# Shaping a minibinder against holo-[acyl-carrier-protein] synthase

The starting design is a 64-residue, three-helix minibinder with no reliably predicted position on its target, holo-[acyl-carrier-protein] synthase from an unclassified Mycolicibacterium. All structures and effects described here come from computation, not measurement.

Target sequence: MTELVPPPGYRIRTGCDIVAVAEVEQSIARFGDRYLRRVFTPGELSYSDGPDRAARLAARFAAKEAVIKAFAEPSAAFGFFDVEVETVGSVPRLVFRGTAARLAAEQGWVSSSVSLTHAPCHAAAMVAASCVESPRSTNG

Starting binder sequence: MSEEELEEELLALPPFQRFFAYQEEQLEKKLEESSDELSEEEKEEARRKFRETKRNWVKDFLSD

Here is the predicted structure of the unmutated complex.
Amino acid sequence: MTELVPPPGYRIRTGCDIVAVAEVEQSIARFGDRYLRRVFTPGELSYSDGPDRAARLAARFAAKEAVIKAFAEPSAAFGFFDVEVETVGSVPRLVFRGTAARLAAEQGWVSSSVSLTHAPCHAAAMVAASCVESPRSTNG
Amino acid sequence: MSEEELEEELLALPPFQRFFAYQEEQLEKKLEESSDELSEEEKEEARRKFRETKRNWVKDFLSD
């Protein structure tokens, strides 16, 4: 018998975002490499090279915003490099640094998943995380 | 164009505006919801830390 009910003390956090590809294109046109290197990690830039680069970058941008929404922690300030989309063998995954790494630990994130998609004019990302709820930290 | 004016132009671009504006909006909601628990000084310190994060990013952007 297979149960689909999560164990007690677990919760799911989600976030999603949609980004217009033209906004990324305009930023690249305006600022070039300065925009690229300040918003995207070297790995994100390397993986996104080639056809549809702006749409693939827009998807990574959407992922960063989706993660911020999934944390749902208004008193935290995030930079662009707090969240990286790393691709291993064509499967995207999230890497957290700085404030995002701290919050993931504090909120008990034990796994996370990201899905990316894009079309000619828009890109989107969805994030889901499984989090262990600490009885002590649920009050504070 | 002064550096401050360039910062304002940069932050008005939709991707940057959305990234920081969403965070700032959520912070203000939290501060309003916690009004009885935080002094006005504590609220302003939280706002100052957020502004410092945004300003530091923009300064790094402009320096290269």

Mutations are always in the binder, and each design is built on and compared with the baseline, the best design so far.

## Helix 2 and the binder's C-terminal end

What happens with tyrosine in place of Leu27 and methionine in place of Phe61?

Prediction: Computed binding goes down. These mutations, in helices 2 and 3, leave the binder without a settled position, so no contacts explain the loss.

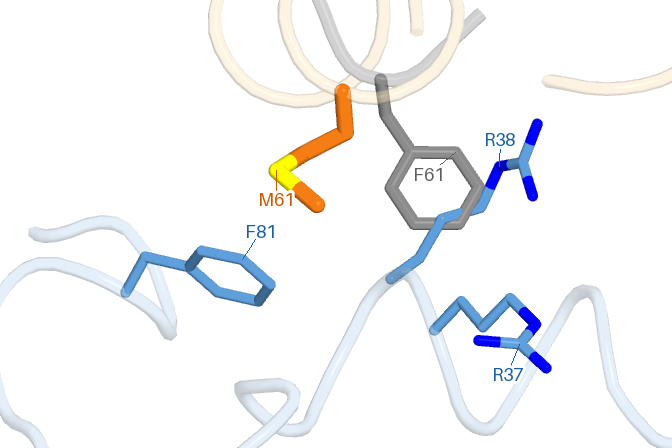
Methionine (orange) in place of binder Phe61 (gray, from the old binder overlaid on the new pose), with target Arg37, Arg38 and Phe81 in blue. These views use one predicted model apiece and draw its polar contacts as dashes; the text goes by what most predictions agree on, which may be fewer bonds.

How about tyrosine in place of Gln23 and glutamine in place of Asp64?

Prediction: Predicted affinity decreases. With a ring added to helix 2 and an acid removed from the tail, the placement remains uncertain, as does the cause.

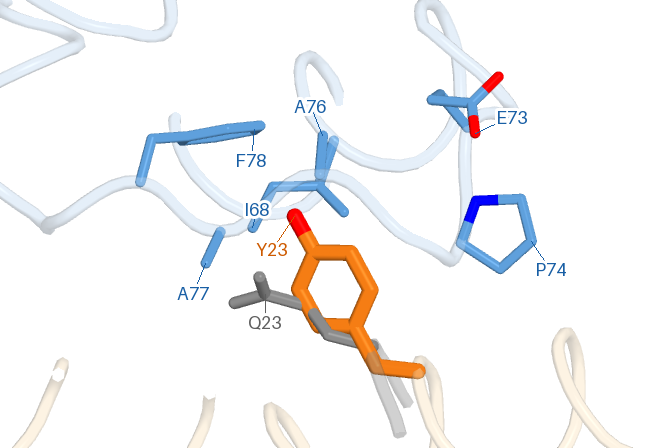
Tyrosine in place of Gln23, with target Ile68, Pro74 and Phe78.

What does tyrosine in place of Phe16 do alone?

Prediction: Computed binding is about the same. The tyrosine, in helix 2, now has identifiable partners in target Tyr35, Val39 and Phe80, but its added hydroxyl brings no clear benefit and it is not kept.

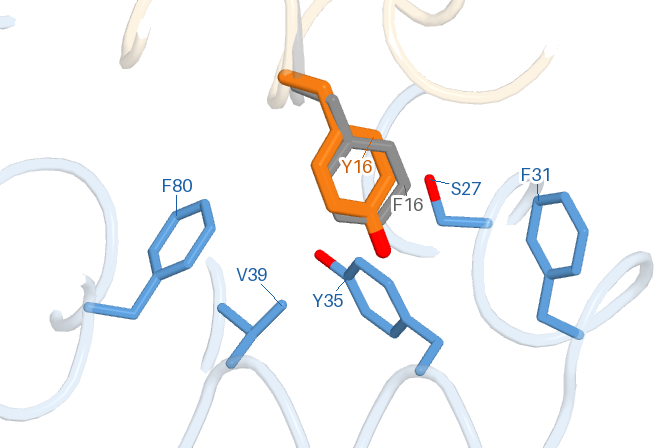
Tyrosine in place of Phe16, with target Tyr35, Val39 and Phe80.

What follows from tryptophan in place of Gln26 and arginine in place of Asp64?

Prediction: The pair is expected to reduce affinity. More bulk on helix 2 and a reversed charge at the tail yield no dependable interface to interpret. The starting design remains the baseline.

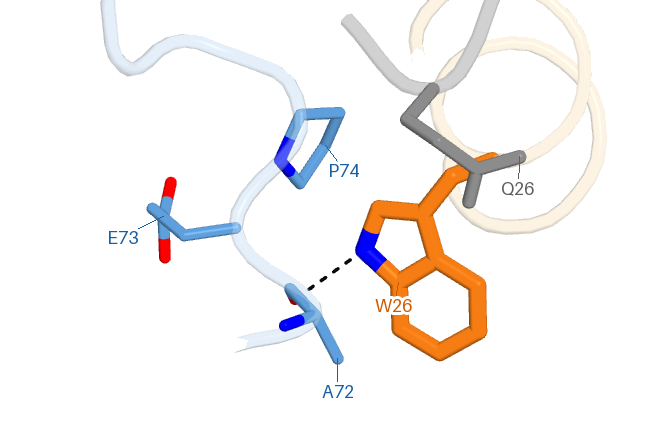
Tryptophan in place of Gln26, with target Ala72, Glu73 and Pro74.

How does the binder fare with glutamate in place of Pro15 and asparagine in place of Asp60?

Prediction: Predicted affinity increases, and this design becomes the baseline. The binder now takes a definite position. Glu15, early in helix 2, hydrogen-bonds to target Ser27 and Tyr35 and lies against target Glu23, Tyr35 and Phe61. Those bonds, impossible for a proline side chain, may outweigh repulsion from target Glu23. In helix 3, Asn60 forms a backbone hydrogen bond with target Arg38. Either mutation could be responsible.

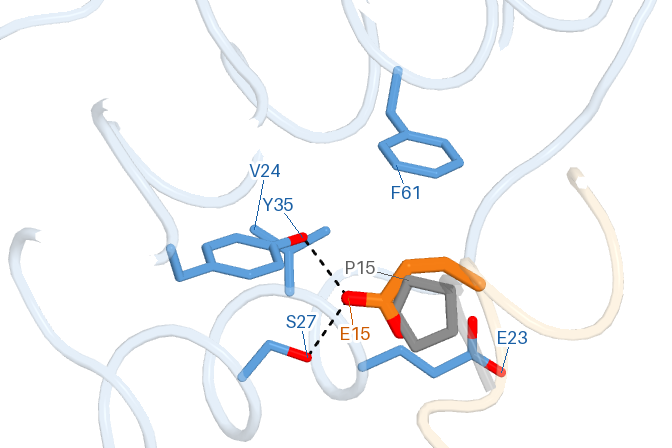
Glutamate in place of Pro15, with target Glu23, Ser27 and Tyr35.

What about proline in place of Glu15, together with serine in place of Gln17?

Prediction: Computed binding goes down. Glu15's hydrogen bonds are gone and the placement becomes uncertain again. Gln17 has no lasting target contact in the baseline, which suggests, without proving, that position 15 matters more.

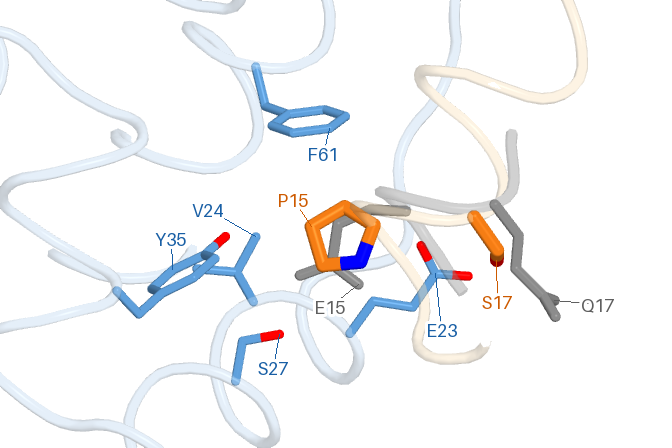
Proline in place of Glu15 and serine in place of Gln17, with target Glu23, Ser27 and Tyr35.

## Helix 1 and the other helices

What comes of asparagine in place of Leu6 and tyrosine in place of Phe20?

Prediction: These mutations are expected to reduce affinity. In the baseline, Leu6 of helix 1 rests on target Phe31, and Phe20 of helix 2 on target Phe80. The new design has no clear position, perhaps because both aromatic patches prefer nonpolar partners.

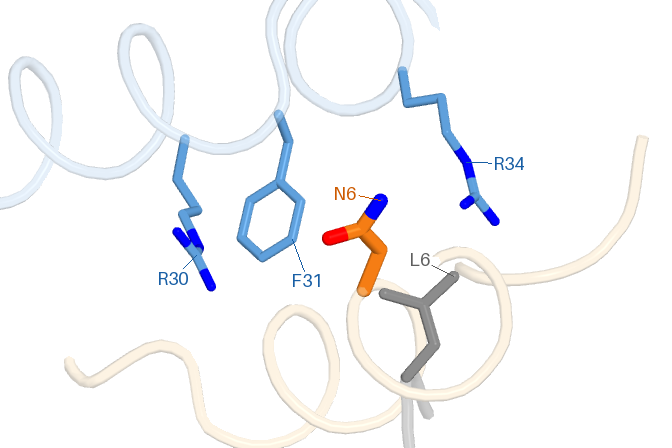
Asparagine in place of Leu6, with target Arg30, Phe31 and Arg34.

And tyrosine in place of Glu9, with serine in place of Asn60?

Prediction: Predicted affinity decreases, so the baseline stands. Glu9 lies against target Arg30 and Phe31 and forms a salt bridge with that arginine, which neutral tyrosine cannot do. That may be why the binder loses its defined placement, though the mutation beside target Arg38 could contribute.

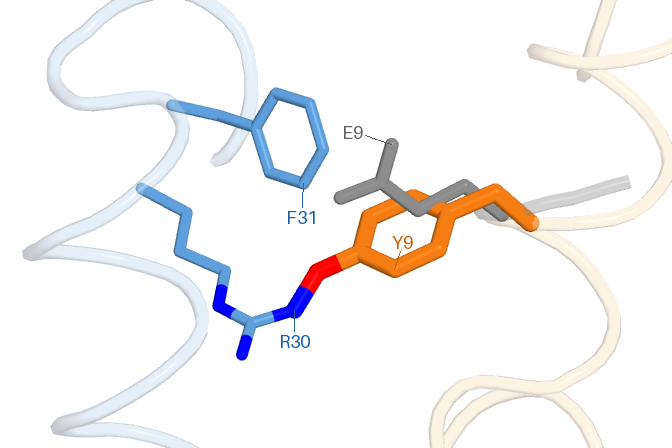
Tyrosine in place of Glu9, with target Arg30 and Phe31.

## The middle of helix 2 and the target's loop

What is the effect of leucine in place of Gln23?

Prediction: Computed binding goes up, and leucine is carried forward. Gln23 touches target Ile68 and Phe78 and hydrogen-bonds to the latter's backbone, whereas leucine only grazes target Ile68 and Pro74. The gain may instead come from a shift of the whole binder: Glu3 forms a salt bridge with target Arg38, and Leu6 reaches target Arg34 and Arg38, although binder Glu9, Glu15 and Phe19 each lose a contact.

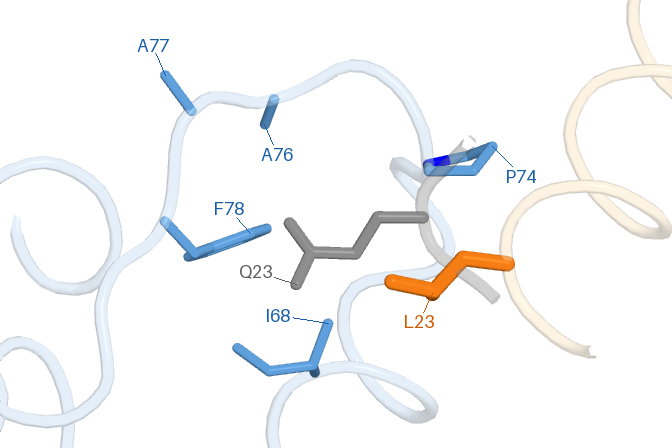
Leucine in place of Gln23, with target Ile68, Pro74 and Phe78.

Where do tyrosine in place of Gln26 and alanine in place of Thr53 lead?

Prediction: Predicted affinity decreases sharply. In the baseline, both positions meet one target loop, Gln26 at target Pro74 and Thr53, from helix 3, at target Ala77. Changing both may loosen that hold, since the binder can no longer be placed reliably.

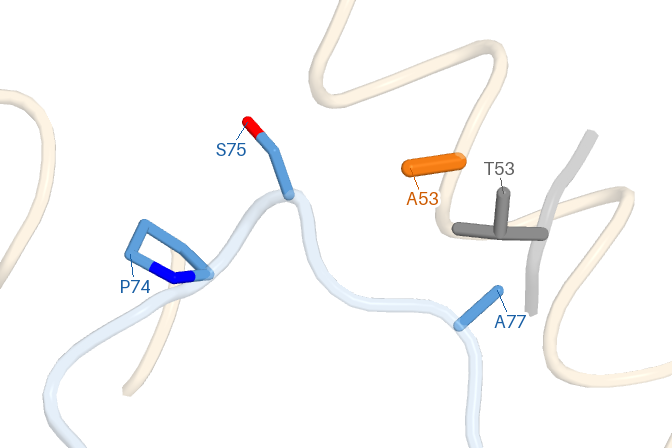
Alanine in place of Thr53, with target Pro74, Ser75 and Ala77.

What if the design has tryptophan in place of Phe19 and isoleucine in place of Tyr22?

Prediction: The pair is expected to enhance affinity, and both join the baseline. Phe19 touches target Glu65, Ile68 and Lys69. The larger tryptophan spans target Phe61, Lys64, Glu65, Ile68, Phe78 and Phe80, with a backbone hydrogen bond to Glu65, and plausibly fills this partly aromatic pocket better. Ile22 keeps tyrosine's contact with target Lys69 and adds Glu65 and Ile68, so the credit cannot be divided. The binder also shifts, gaining a salt bridge from Arg18 to target Glu65 and losing the one from Glu3 to target Arg38.

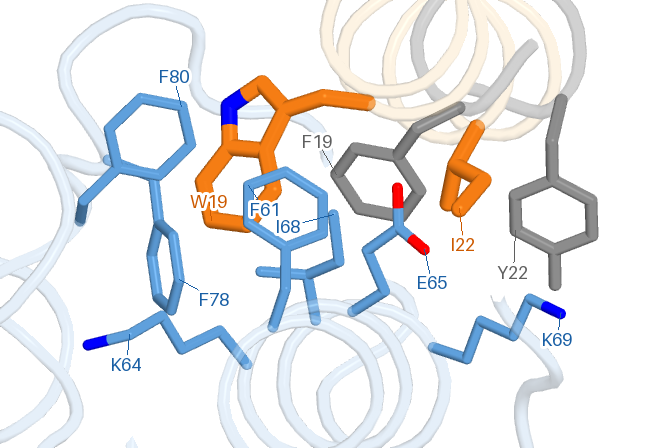
Tryptophan in place of Phe19 and isoleucine in place of Tyr22, with target Phe61, Glu65, Ile68, Phe78 and Phe80.

On this baseline, what do tyrosine in place of Gln26 and alanine in place of Thr53 do?

Prediction: Computed binding goes down steeply. Gln26 hydrogen-bonds to the backbone of target Ile68 and touches target Ala72 and Pro74, while tyrosine meets target Lys69 and Ala72. Alanine, apparently too short, loses threonine's contacts with target Ala76 and Ala77. Binder Phe61 also parts from target Val39.

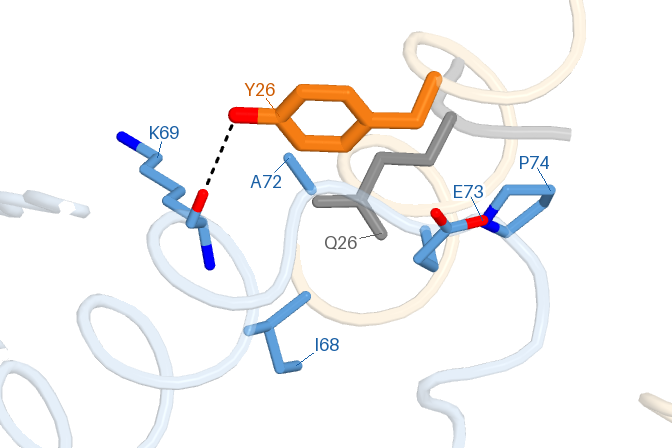
Tyrosine in place of Gln26, with target Ile68, Lys69, Ala72 and Pro74.

What about valine in place of Leu10 alongside tyrosine in place of Gln26?

Prediction: Predicted affinity increases, and both mutations are kept. Valine, in helix 1, touches target Phe31 just as leucine does. Tyr26 trades glutamine's hydrogen bond for a broad surface against target Lys69, Ala72, Glu73 and Pro74. Elsewhere, binder Phe61 leaves target Val39 and Phe80 for Phe31, and binder Trp57 loses a hydrogen bond. Since tyrosine is tolerated here, losing Thr53 is the likelier cause of the two steep drops, though none of these mutations is tested alone.

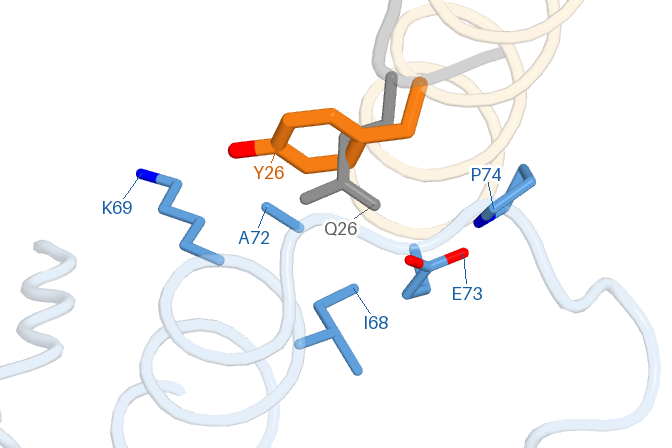
Tyrosine in place of Gln26, with target Lys69, Ala72, Glu73 and Pro74.

How does a design with tyrosine in place of Leu23 and leucine in place of Phe61 compare?

Prediction: It is expected to reduce affinity greatly. Leu23 sits against target Ile68, Ser75 and Phe78; tyrosine meets target Ile68, Pro74 and Ala77 and hydrogen-bonds to the Phe78 backbone. Binder Phe61 covers target Phe31, Arg34, Tyr35 and Arg38, but leucine reaches only target Arg38 and Phe80. Lost aromatic packing may be the cost, along with contacts shed by binder Val10, Tyr26 and Phe50, but either mutation could be at fault.

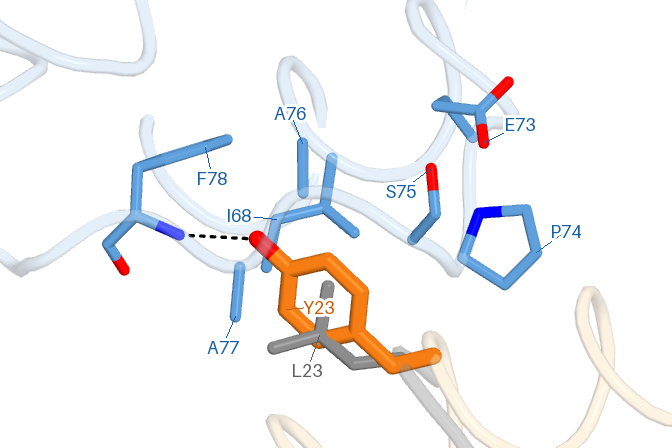
Tyrosine in place of Leu23, with target Ile68, Pro74, Ala77 and Phe78.

## Charged positions and the chain ends

What does methionine in place of Arg18 do?

Prediction: Computed binding goes down. From helix 2, Arg18 forms salt bridges with target Asp17, Glu23 and Glu65. Methionine still touches target Glu65 but is neutral, suggesting that this acidic cluster favors a positive charge. Arginine stays.

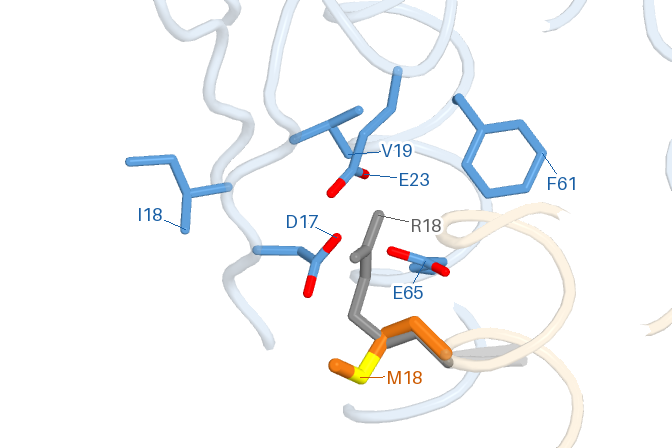
Methionine in place of Arg18, with target Asp17, Glu23 and Glu65.

What results from threonine in place of Ser2 and lysine in place of Glu25?

Prediction: Predicted affinity is essentially unchanged, and neither is kept. These positions, near the N-terminus and in helix 2, make no consistent target contact before or after, which probably explains why even a charge reversal matters little.

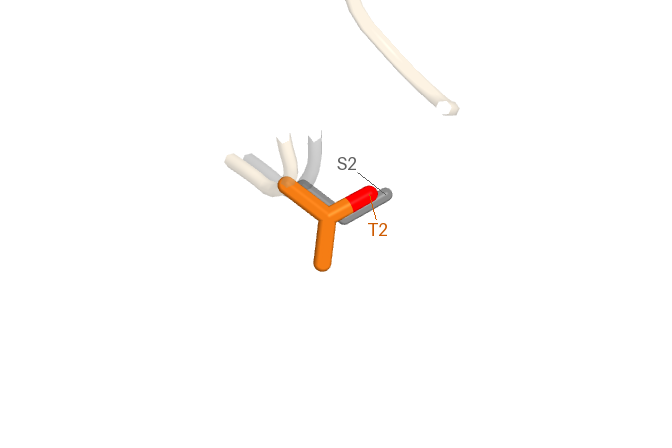
Threonine in place of Ser2, with no target residue near enough to show.

And alanine in place of Ser63?

Prediction: Computed binding holds about level, so the baseline stays. Both residues hydrogen-bond from the tail to target Arg34 and Arg38 through the backbone, so the serine hydroxyl appears dispensable.

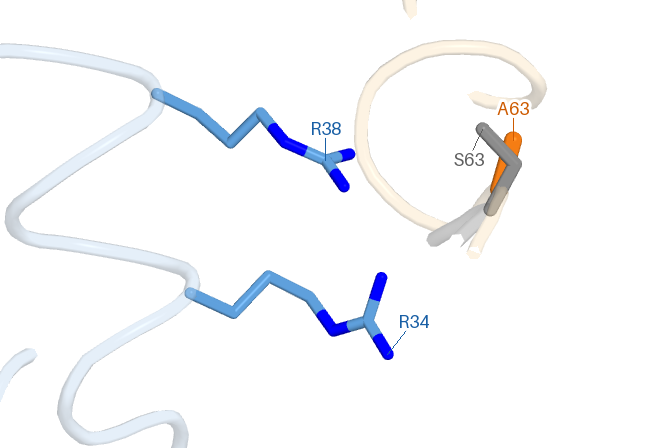
Alanine in place of Ser63, with target Arg34 and Arg38.

## The whole interface

The best design carries Val10, Glu15, Trp19, Ile22, Leu23, Tyr26 and Asn60. Its predicted affinity is far above that of the start, and its interface is modelled with confidence.

Final binder sequence: MSEEELEEEVLALPEFQRWFAILEEYLEKKLEESSDELSEEEKEEARRKFRETKRNWVKNFLSD

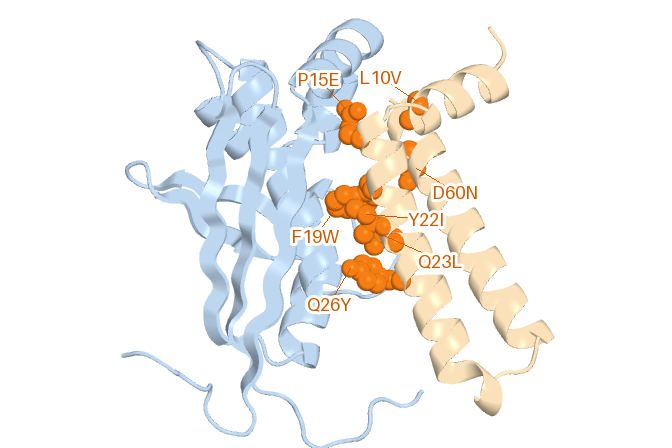
The final complex, with the target pale blue, the binder pale orange and side chains that differ from the start as orange spheres.

The predictions favor an interface carried by helix 2. At its beginning, they favor a hydrogen-bond acceptor, Glu15, for target Ser27 and Tyr35, an aromatic ring at 16, and positive Arg18 for the acidic cluster. Further along, they favor a large aromatic at 19, aliphatic side chains at 22 and 23 around target Ile68, and tyrosine at 26 against the target loop, with Thr53 retained.

On the flank, the preferred design sets nonpolar Leu6 and Val10 and aromatic Phe61 against target Phe31, pairs acidic Glu9 with target Arg30, and offers its C-terminal backbone to target Arg34 and Arg38.

The predictions argue against removing the charge at 18. From paired mutations, and so less certainly, they also disfavor proline at 15, more polar residues at 6 and 20, tyrosine at 9 or 23, alanine at 53, and giving up the binder's ring at 61.